# Reshaping a nanobody against ribosomal protein L7/L12

The starting design was a 121-residue nanobody that lay with all three CDR loops against the strands and loops of its target, ribosomal protein L7/L12 from Allokutzneria (possibly a single domain of it).

Target sequence: MKIVPEGCDEFDVILLDAPGPRTPTLRIIREVTGWSIAEAREKIDNTPVLLLEATRKWRADQLKRRLADVGAKAEVRASE

Starting nanobody: EVQLVESGGGLVQAGGSLRLSCAASGRTNIIKNMGWFRQAPGKERTFVARIKWLSGSTYYADSVKGRFTISRDNAKNTVYLQMNSLKPEDTAIYYCAAKGVLVRGNTYDYWGQGTQVTVSS

Co-folded model of the target and the binder:
């Protein structure tokens, strides 16, 4: 079934895994999502999880890079 | 695993209104968007509306634009379909569906069992 595309110049960031130190990862995730510490902790334990939706490529890439620097794995995908 | 349960279906006269609910449970962290589909007797299942989980961006089939409104309550992991100005051709089983964050394209992974909506003339 056909569904209208979600703008091809917008991007999502998906957290795939966070095996590294929890505190730095939680700080980054809470900064960009606004989640409580309890919410963010639960999300890290239940990957994959959507962190950002329909954002600019540069912002998505920056978040992926920041997460990678603290040992977390994320993926940037075109919004659909 | 995500489970979806629809409610709110029933019998209503043409011109009336009805509100459907779909509660998601289980691994709801993986939900990218949720939507509604419907299947009239003897017809194929067709798209009605969807809402993106984080942004709240909505999209509607032409046949329901201006009459139906999809909304969400993220705290309850629930999606609603407000159906106004109902017509007999809206008679169908309405299915809630969810798309996972890793799914590409127009495919939905998770489906509810459906709720009957019957619009009498």
């Amino acid at each position: 079934m056909k569904i209208v595309p979600e703008g091809c110049d917008e991007f999502d960031v998906i957290l795939l895994d966070a095996p590294g130190p929890r505190t730095p990862t939680l700080r980054i995730i809470r900064e960009v999502t606004g989640w409580s510490i309890a919410e963010a902790r639960e999300k890290i334990d239940n990957t994959p999880v959507l962190l950002l939706e329909a954002t600019r490529k540069w912002r998505a890439d920056q978040l992926k890079r920041r997460l990678a620097d603290v040992g977390a794995k994320a993926e940037v995908r075109a919004s659909e | 695993e995500v489970q979806l349960v629809e409610s709110g279906g029933g019998l209503v006269q043409a011109g009336g209104s009805l509100r459907l609910s779909c509660a998601a449970s289980g691994r709801t962290n993986i939900i990218k968007n949720m939507g509604w589909f419907r299947q009239a007797p003897g017809k194929e299942r067709t798209f009605v509306a969807r809402i993106k989980w984080l942004s709240g961006s909505t999209y509607y089939a032409d046949s329901v634009k201006g009459r139906f409104t999809i909304s969400r309550d993220n705290a309850k992991n629930t999606v609603y379909l407000q159906m106004n100005s109902l017509k007999p051709e809206d008679t169908a089983i309405y299915y809630c569906a969810a798309k996972g964050v890793l799914v590409r394209g127009n495919t939905y992974d998770y489906w509810g069992q459906g709720t009957q909506v019957t619009v009498s003339s």

Numbering runs sequentially along each chain, not by an antibody scheme. CDR1 and CDR3 met at the target's Pro48, and their lysines paired with its Asp12 and Glu80. CDR2 rested on the target's Leu50, Leu52 and Glu53, while the framework and parts of CDR2 and CDR3 covered its N-terminus.

Nothing was measured in a lab: structures and outcomes alike were computed. Each mutant was made from, and compared with, the best design so far, called the parent. Substitutions always refer to the nanobody.

## The surface around Pro48

L102F changed CDR3's Leu102, which packed against the target's Ile14 and Pro48 and made a backbone hydrogen bond to Arg77. The mutant's predicted affinity increased, and it became the parent. Phe102 lay against Pro48 and Arg77, whose surfaces may suit a flat ring. Elsewhere, CDR1 gained hydrogen bonds and CDR2 lost some.

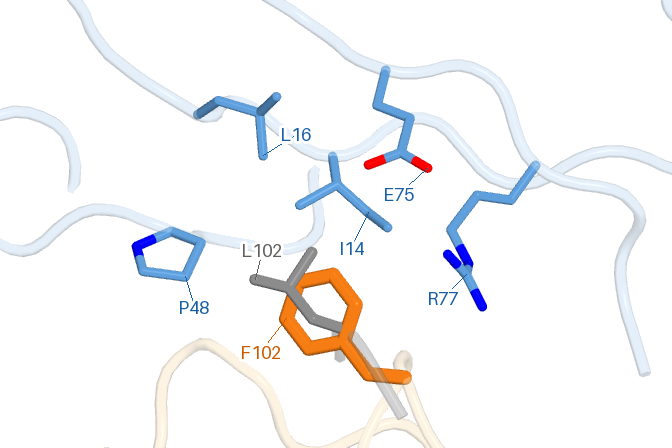
L102F, with the old side chain gray, the new one orange, and target residues including Ile14, Pro48 and Arg77 blue. Each close-up shows one of several predicted models, with close polar atoms joined by dashes; the text goes by what most predictions agree on, which may be fewer bonds.

I31L altered CDR1's Ile31, which only grazed the target's Leu50. It yielded a binder expected to grip about as firmly as the parent, and was not kept. Leucine grazed Leu50 too, so its different branching probably mattered little.

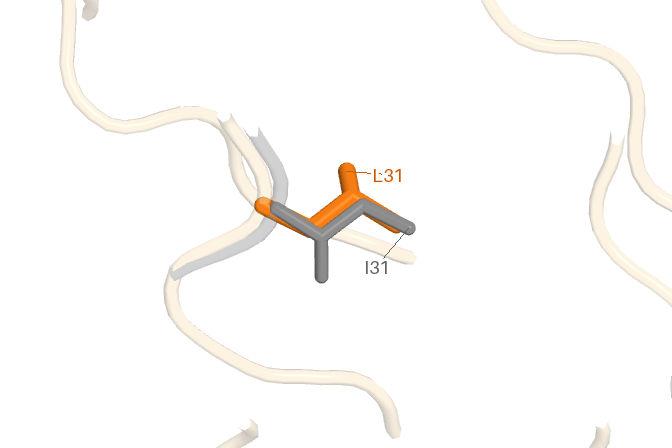
I31L, with no target residue near enough to draw.

I30L+K52S+V101I changed a residue in each CDR. Ile30 had touched the target's Pro48, Lys52 its Glu53, and Val101 its Ile14 and Leu50. Predicted affinity was higher, and this mutant became the parent. Leu30 stayed on Pro48, Ser52 hydrogen-bonded to Glu53, and Ile101 contacted Ile14, Pro48 and Val49, while Phe102 reached the target's Leu16. Fuller hydrophobic packing and the new bond may both have helped, but no substitution could be credited alone.

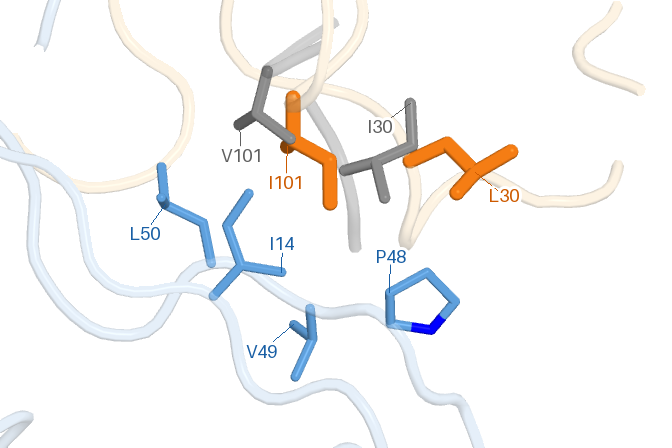
V101I and I30L beside target Ile14, Pro48, Val49 and Leu50.

## The polar rim: Glu80, Asn46 and Glu53

R104G+G105A replaced CDR3's Arg104, salt-bridged to the target's Glu80, and Gly105, whose backbone bonded to that same residue. Predicted affinity was essentially unchanged, and the parent stayed. Gly104 scarcely reached Glu80, while Ala105 kept the backbone bond and added packing. Either the salt bridge was worth little or alanine compensated.

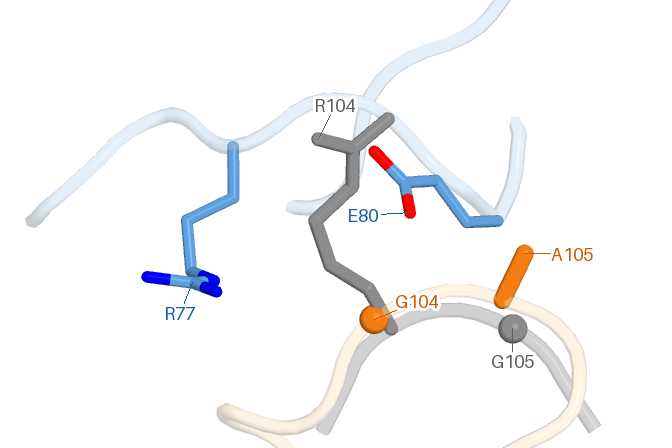
R104G+G105A near target Arg77 and Glu80.

N29Q+S52D altered two hydrogen-bonding residues: CDR1's Asn29 bonded to the target backbone at Asn46 and Pro48, and CDR2's Ser52 to Glu53. In silico, the pair lowered affinity sharply. No reliable complex emerged. Glutamine may have been too long for those backbone bonds, and aspartate may have repelled Glu53.

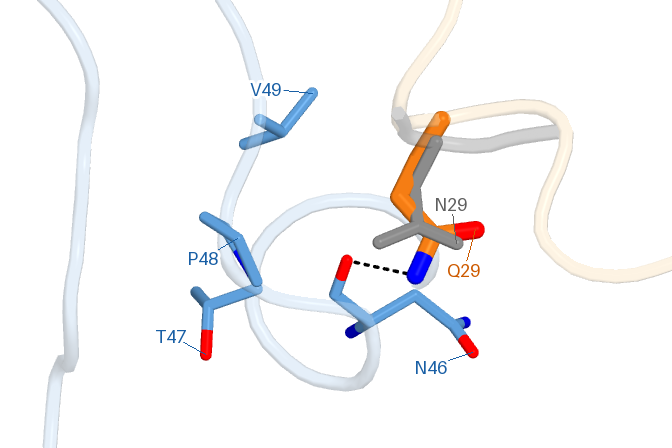
N29Q beside target Asn46, Thr47, Pro48 and Val49.

R50H+I101Y+R104Y replaced CDR2's Arg50, which lay on the target's Met1, along with Ile101 on the Ile14 patch and Arg104 at Glu80. The prediction flagged a large drop in affinity. The binder could not be placed confidently, so crowding by the new rings was only a possible explanation.

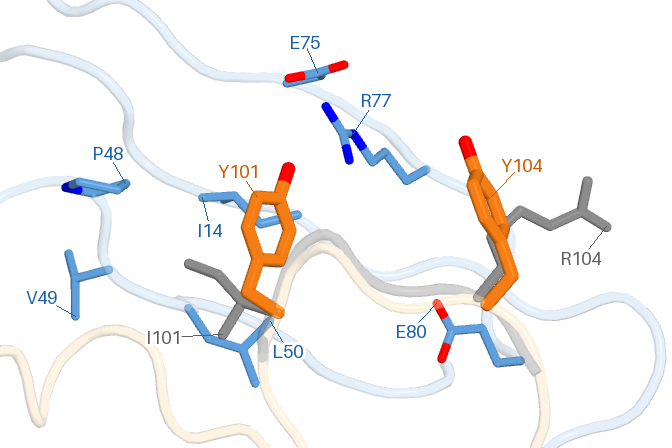
I101Y and R104Y near target Ile14, Pro48, Arg77 and Glu80.

N29S+L54E+Y59F changed Asn29 together with CDR2's Leu54, packed on the target's Leu50 and Leu52, and Tyr59, bonded to the backbone of its Met1. The mutant's predicted affinity decreased steeply. Its position on the target was uncertain. A charge against two leucines would be costly, and the other substitutions may have sacrificed hydrogen bonds.

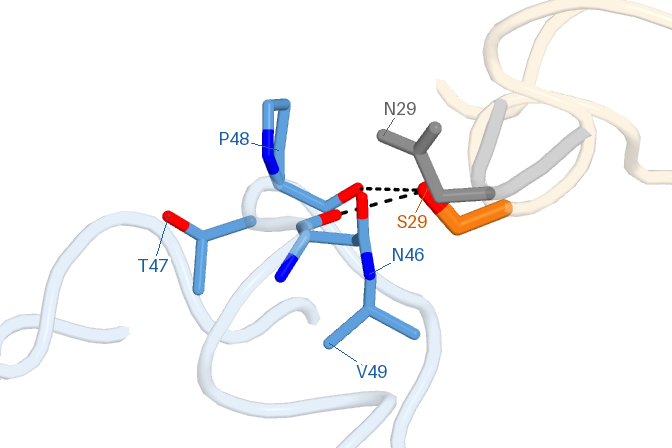
N29S near target Asn46 and Pro48.

N29T+S52I+K99L altered the backbone-bonding Asn29, the Glu53-bonding Ser52, and CDR3's Lys99, which brushed the target's Glu80. It yielded a binder expected to grip far less firmly. Again no dependable arrangement appeared. Isoleucine could not supply serine's hydroxyl, though any of the three changes might have been responsible.

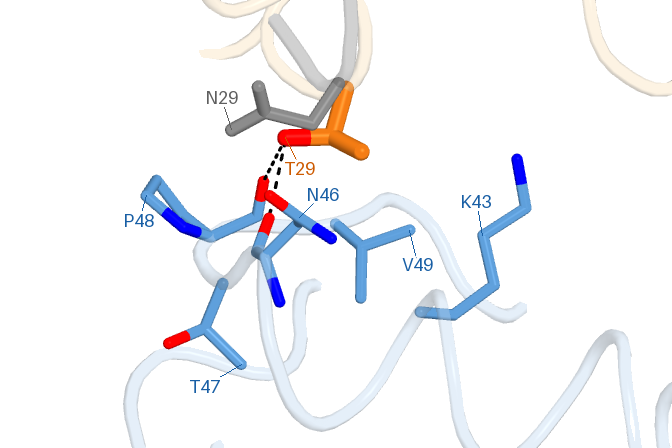
N29T near target Lys43, Asn46 and Pro48.

N33A+S55T+N106D changed one peripheral residue per CDR. Asn33 had no steady contact, Ser55 grazed the target's Glu53, and Asn106 its Met1. Modelled affinity seemed about the same, so the parent stayed. Ala33 and Thr55 added no contacts. Asp106 sat near the like-charged Glu80 and Gly105 lost its backbone bond, perhaps offset by a new Lys99 salt bridge to Glu80.

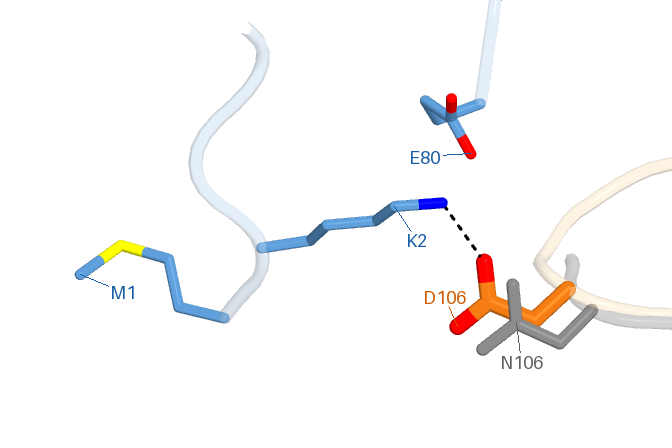
N106D near target Met1, Lys2 and Glu80.

N29R+R104N+N106H replaced Asn29 at the target's Asn46 and Pro48, Arg104 at Glu80, and Asn106 near Met1. Predicted affinity was greatly reduced. Arg29 formed a salt bridge with the target's Glu42, Asn104 bonded to Arg77, and His106 skimmed Glu80. These contacts apparently did not repay the losses, which included position 29's backbone bonds and Leu30's packing on Pro48.

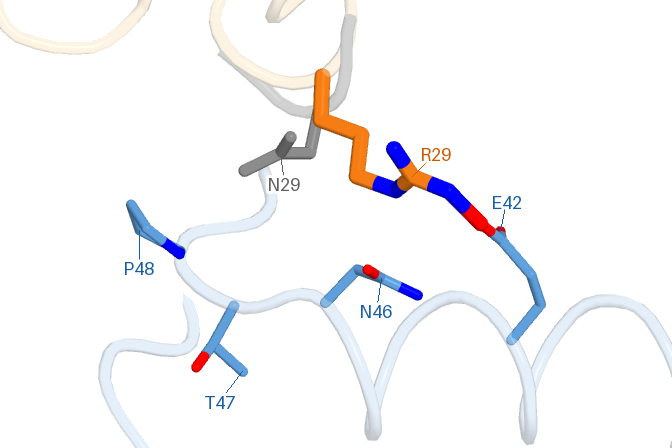
N29R among target Glu42, Asn46, Thr47 and Pro48.

## CDR3 and the flanking loops

F102D+G105N replaced Phe102, which covered the target's Ile14, Leu16, Pro48 and Arg77, and Gly105, bonded to Glu80. In silico, affinity fell heavily. Asp102 hardly met Arg77 despite their opposite charges, and Asn105 made no steady contact. Uncovering the hydrophobic patch was a likely cost.

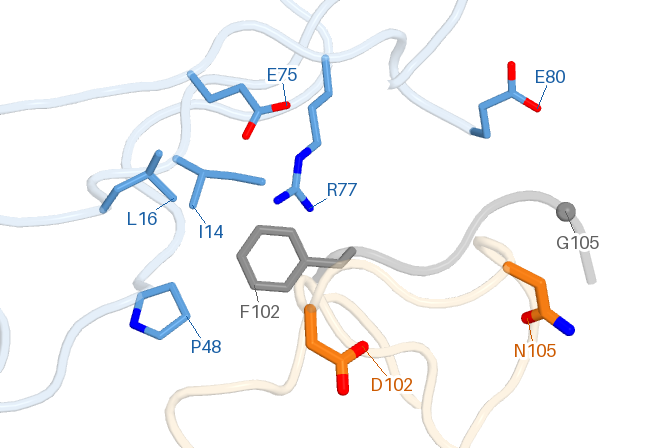
F102D+G105N near target Ile14, Leu16, Pro48, Arg77 and Glu80.

S57N changed CDR2's Ser57, which had no steady contact with the target. The prediction showed affinity roughly flat, and the mutant was not kept. Asparagine made no contact either, presumably explaining the indifference.

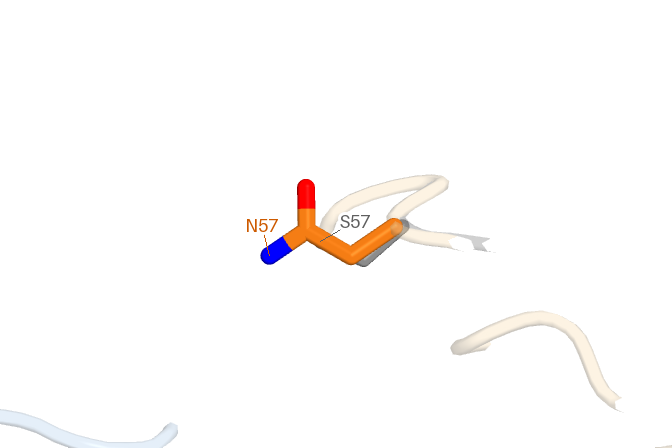
S57N, with no target residue within drawing range.

K99F replaced Lys99, which only brushed the target's Glu80. The mutant's predicted affinity decreased sharply. Phe99 found no steady partner, and Gly105 lost its bond to Glu80. That bond had been lost before without penalty, so the contacts did not fully explain this result. Lysine may have supplied useful charge or supported the loop's shape.

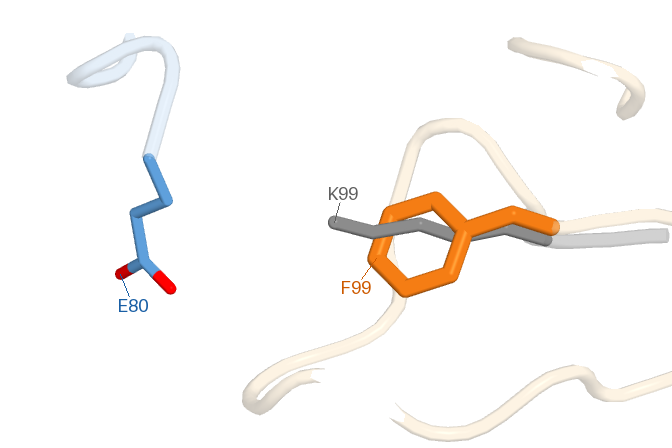
K99F near target Glu80.

F102Q+R104G+N106G removed Phe102 from the hydrophobic patch, Arg104 from the target's Glu80, and Asn106 from beside its Met1. It yielded a binder expected to hold far less firmly. Gln102 only grazed Arg77, Gly104 lost contact, and Gly106 skimmed Glu80. Because R104G had been tolerated alongside G105A, the missing ring was the leading suspect, although extra glycines might also have loosened CDR3.

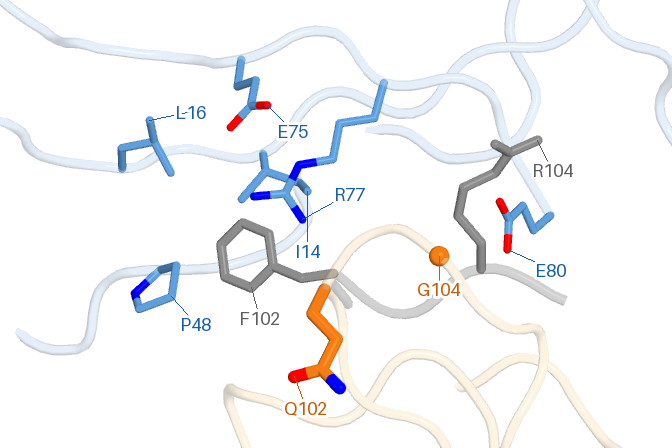
F102Q and R104G near target Ile14, Leu16, Pro48, Arg77 and Glu80.

I101Y, this time alone, replaced the isoleucine packed against the target's Ile14, Pro48 and Val49. Computed affinity was far lower than the parent's. No trustworthy complex formed, suggesting that a site which accepted valine and isoleucine lacked room for tyrosine. This substitution could have sufficed to explain the earlier R50H+I101Y+R104Y result.

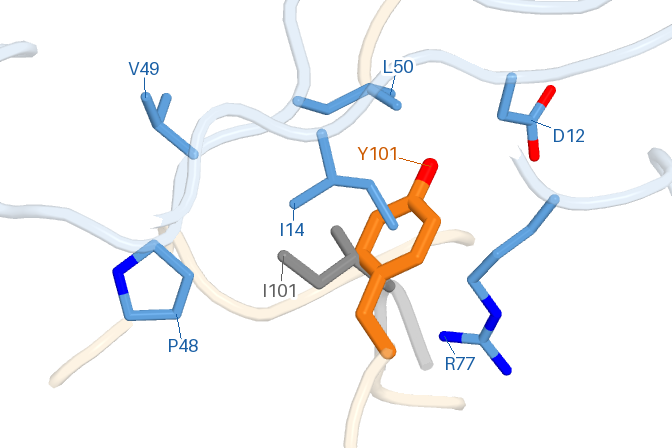
I101Y near target Asp12, Ile14, Pro48, Val49 and Leu50.

## Contacts from Met1 to Arg77

L30F+Y59N+K99S changed Leu30 on the target's Pro48, Tyr59 on its Met1, and Lys99 near its Glu80. Predicted affinity was strongly reduced. Phe30 still touched Pro48, but Asn59 and Ser99 held no steady contacts, and Gly105's bond disappeared. Losing the tyrosine or the lysine could have been responsible.

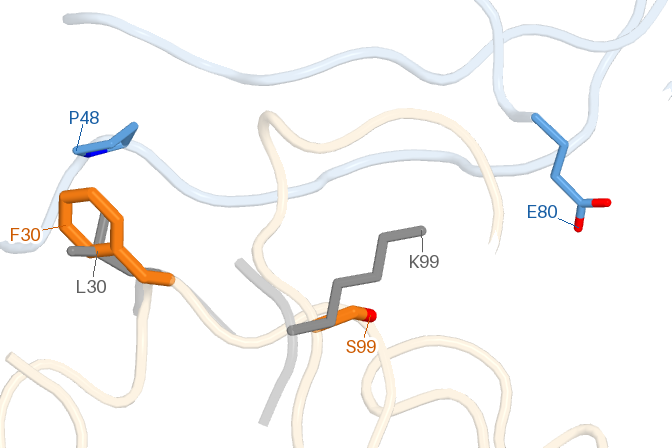
L30F and K99S near target Pro48 and Glu80.

S55T+V103S altered CDR2's Ser55, at the fringe of the target's Glu53, and CDR3's Val103, which had no steady contact. In silico, the pair raised affinity, and it was kept. Thr55 still only grazed Glu53, Ser103 lightly touched Arg77, and Arg104 sat near that like-charged target residue. These contacts did not explain the gain. Serine may have suited an exposed position better than valine, but it was never tested alone.

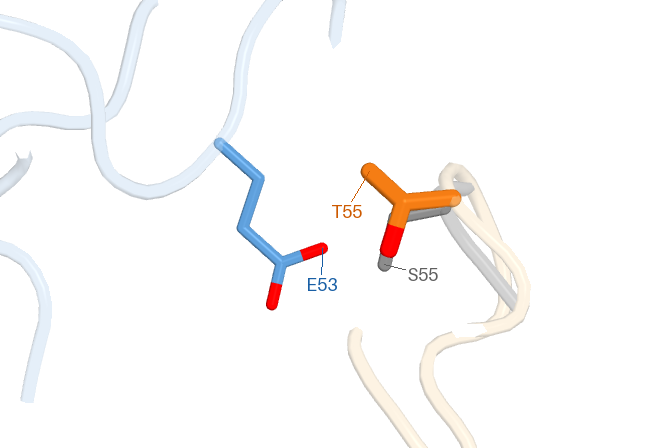
S55T beside target Glu53.

## The interface as a whole

The best design carried I30L+K52S+S55T+V101I+L102F+V103S. Its interface was confidently modelled, and its predicted affinity was far above that of the start.

Final nanobody: EVQLVESGGGLVQAGGSLRLSCAASGRTNLIKNMGWFRQAPGKERTFVARISWLTGSTYYADSVKGRFTISRDNAKNTVYLQMNSLKPEDTAIYYCAAKGIFSRGNTYDYWGQGTQVTVSS

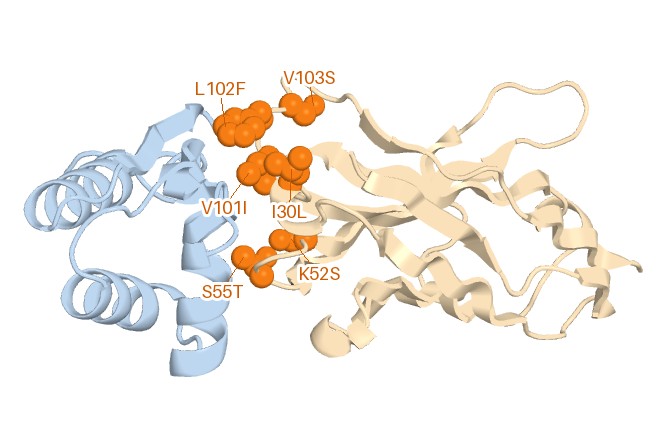
The final complex, with the target pale blue, the binder pale orange, and side chains that differ from the start as orange spheres.

The predictions favored a hydrophobic core over the target's Ile14, Leu16, Pro48, Val49 and Leu50, built from the binder's Phe102, a compact aliphatic Ile101, and Leu30. The binder's Leu54 covered a neighbouring patch of Trp35, Leu50 and Leu52.

Around that core, they favored short polar side chains: the binder's Asn29 for the target backbone and Ser52 for Glu53. Its Lys32 paired with Asp12, and Lys99 was worth keeping despite little direct contact. Binder positions 31 and 57 tolerated conservative changes.

The clearest things to avoid were tyrosine at 101 and phenylalanine at 99. Mutants with a polar residue at 102, an acid at 52 or 54, or a replacement for Asn29 or Tyr59 were also predicted to bind far more weakly, though each of those changes came only in combination with others.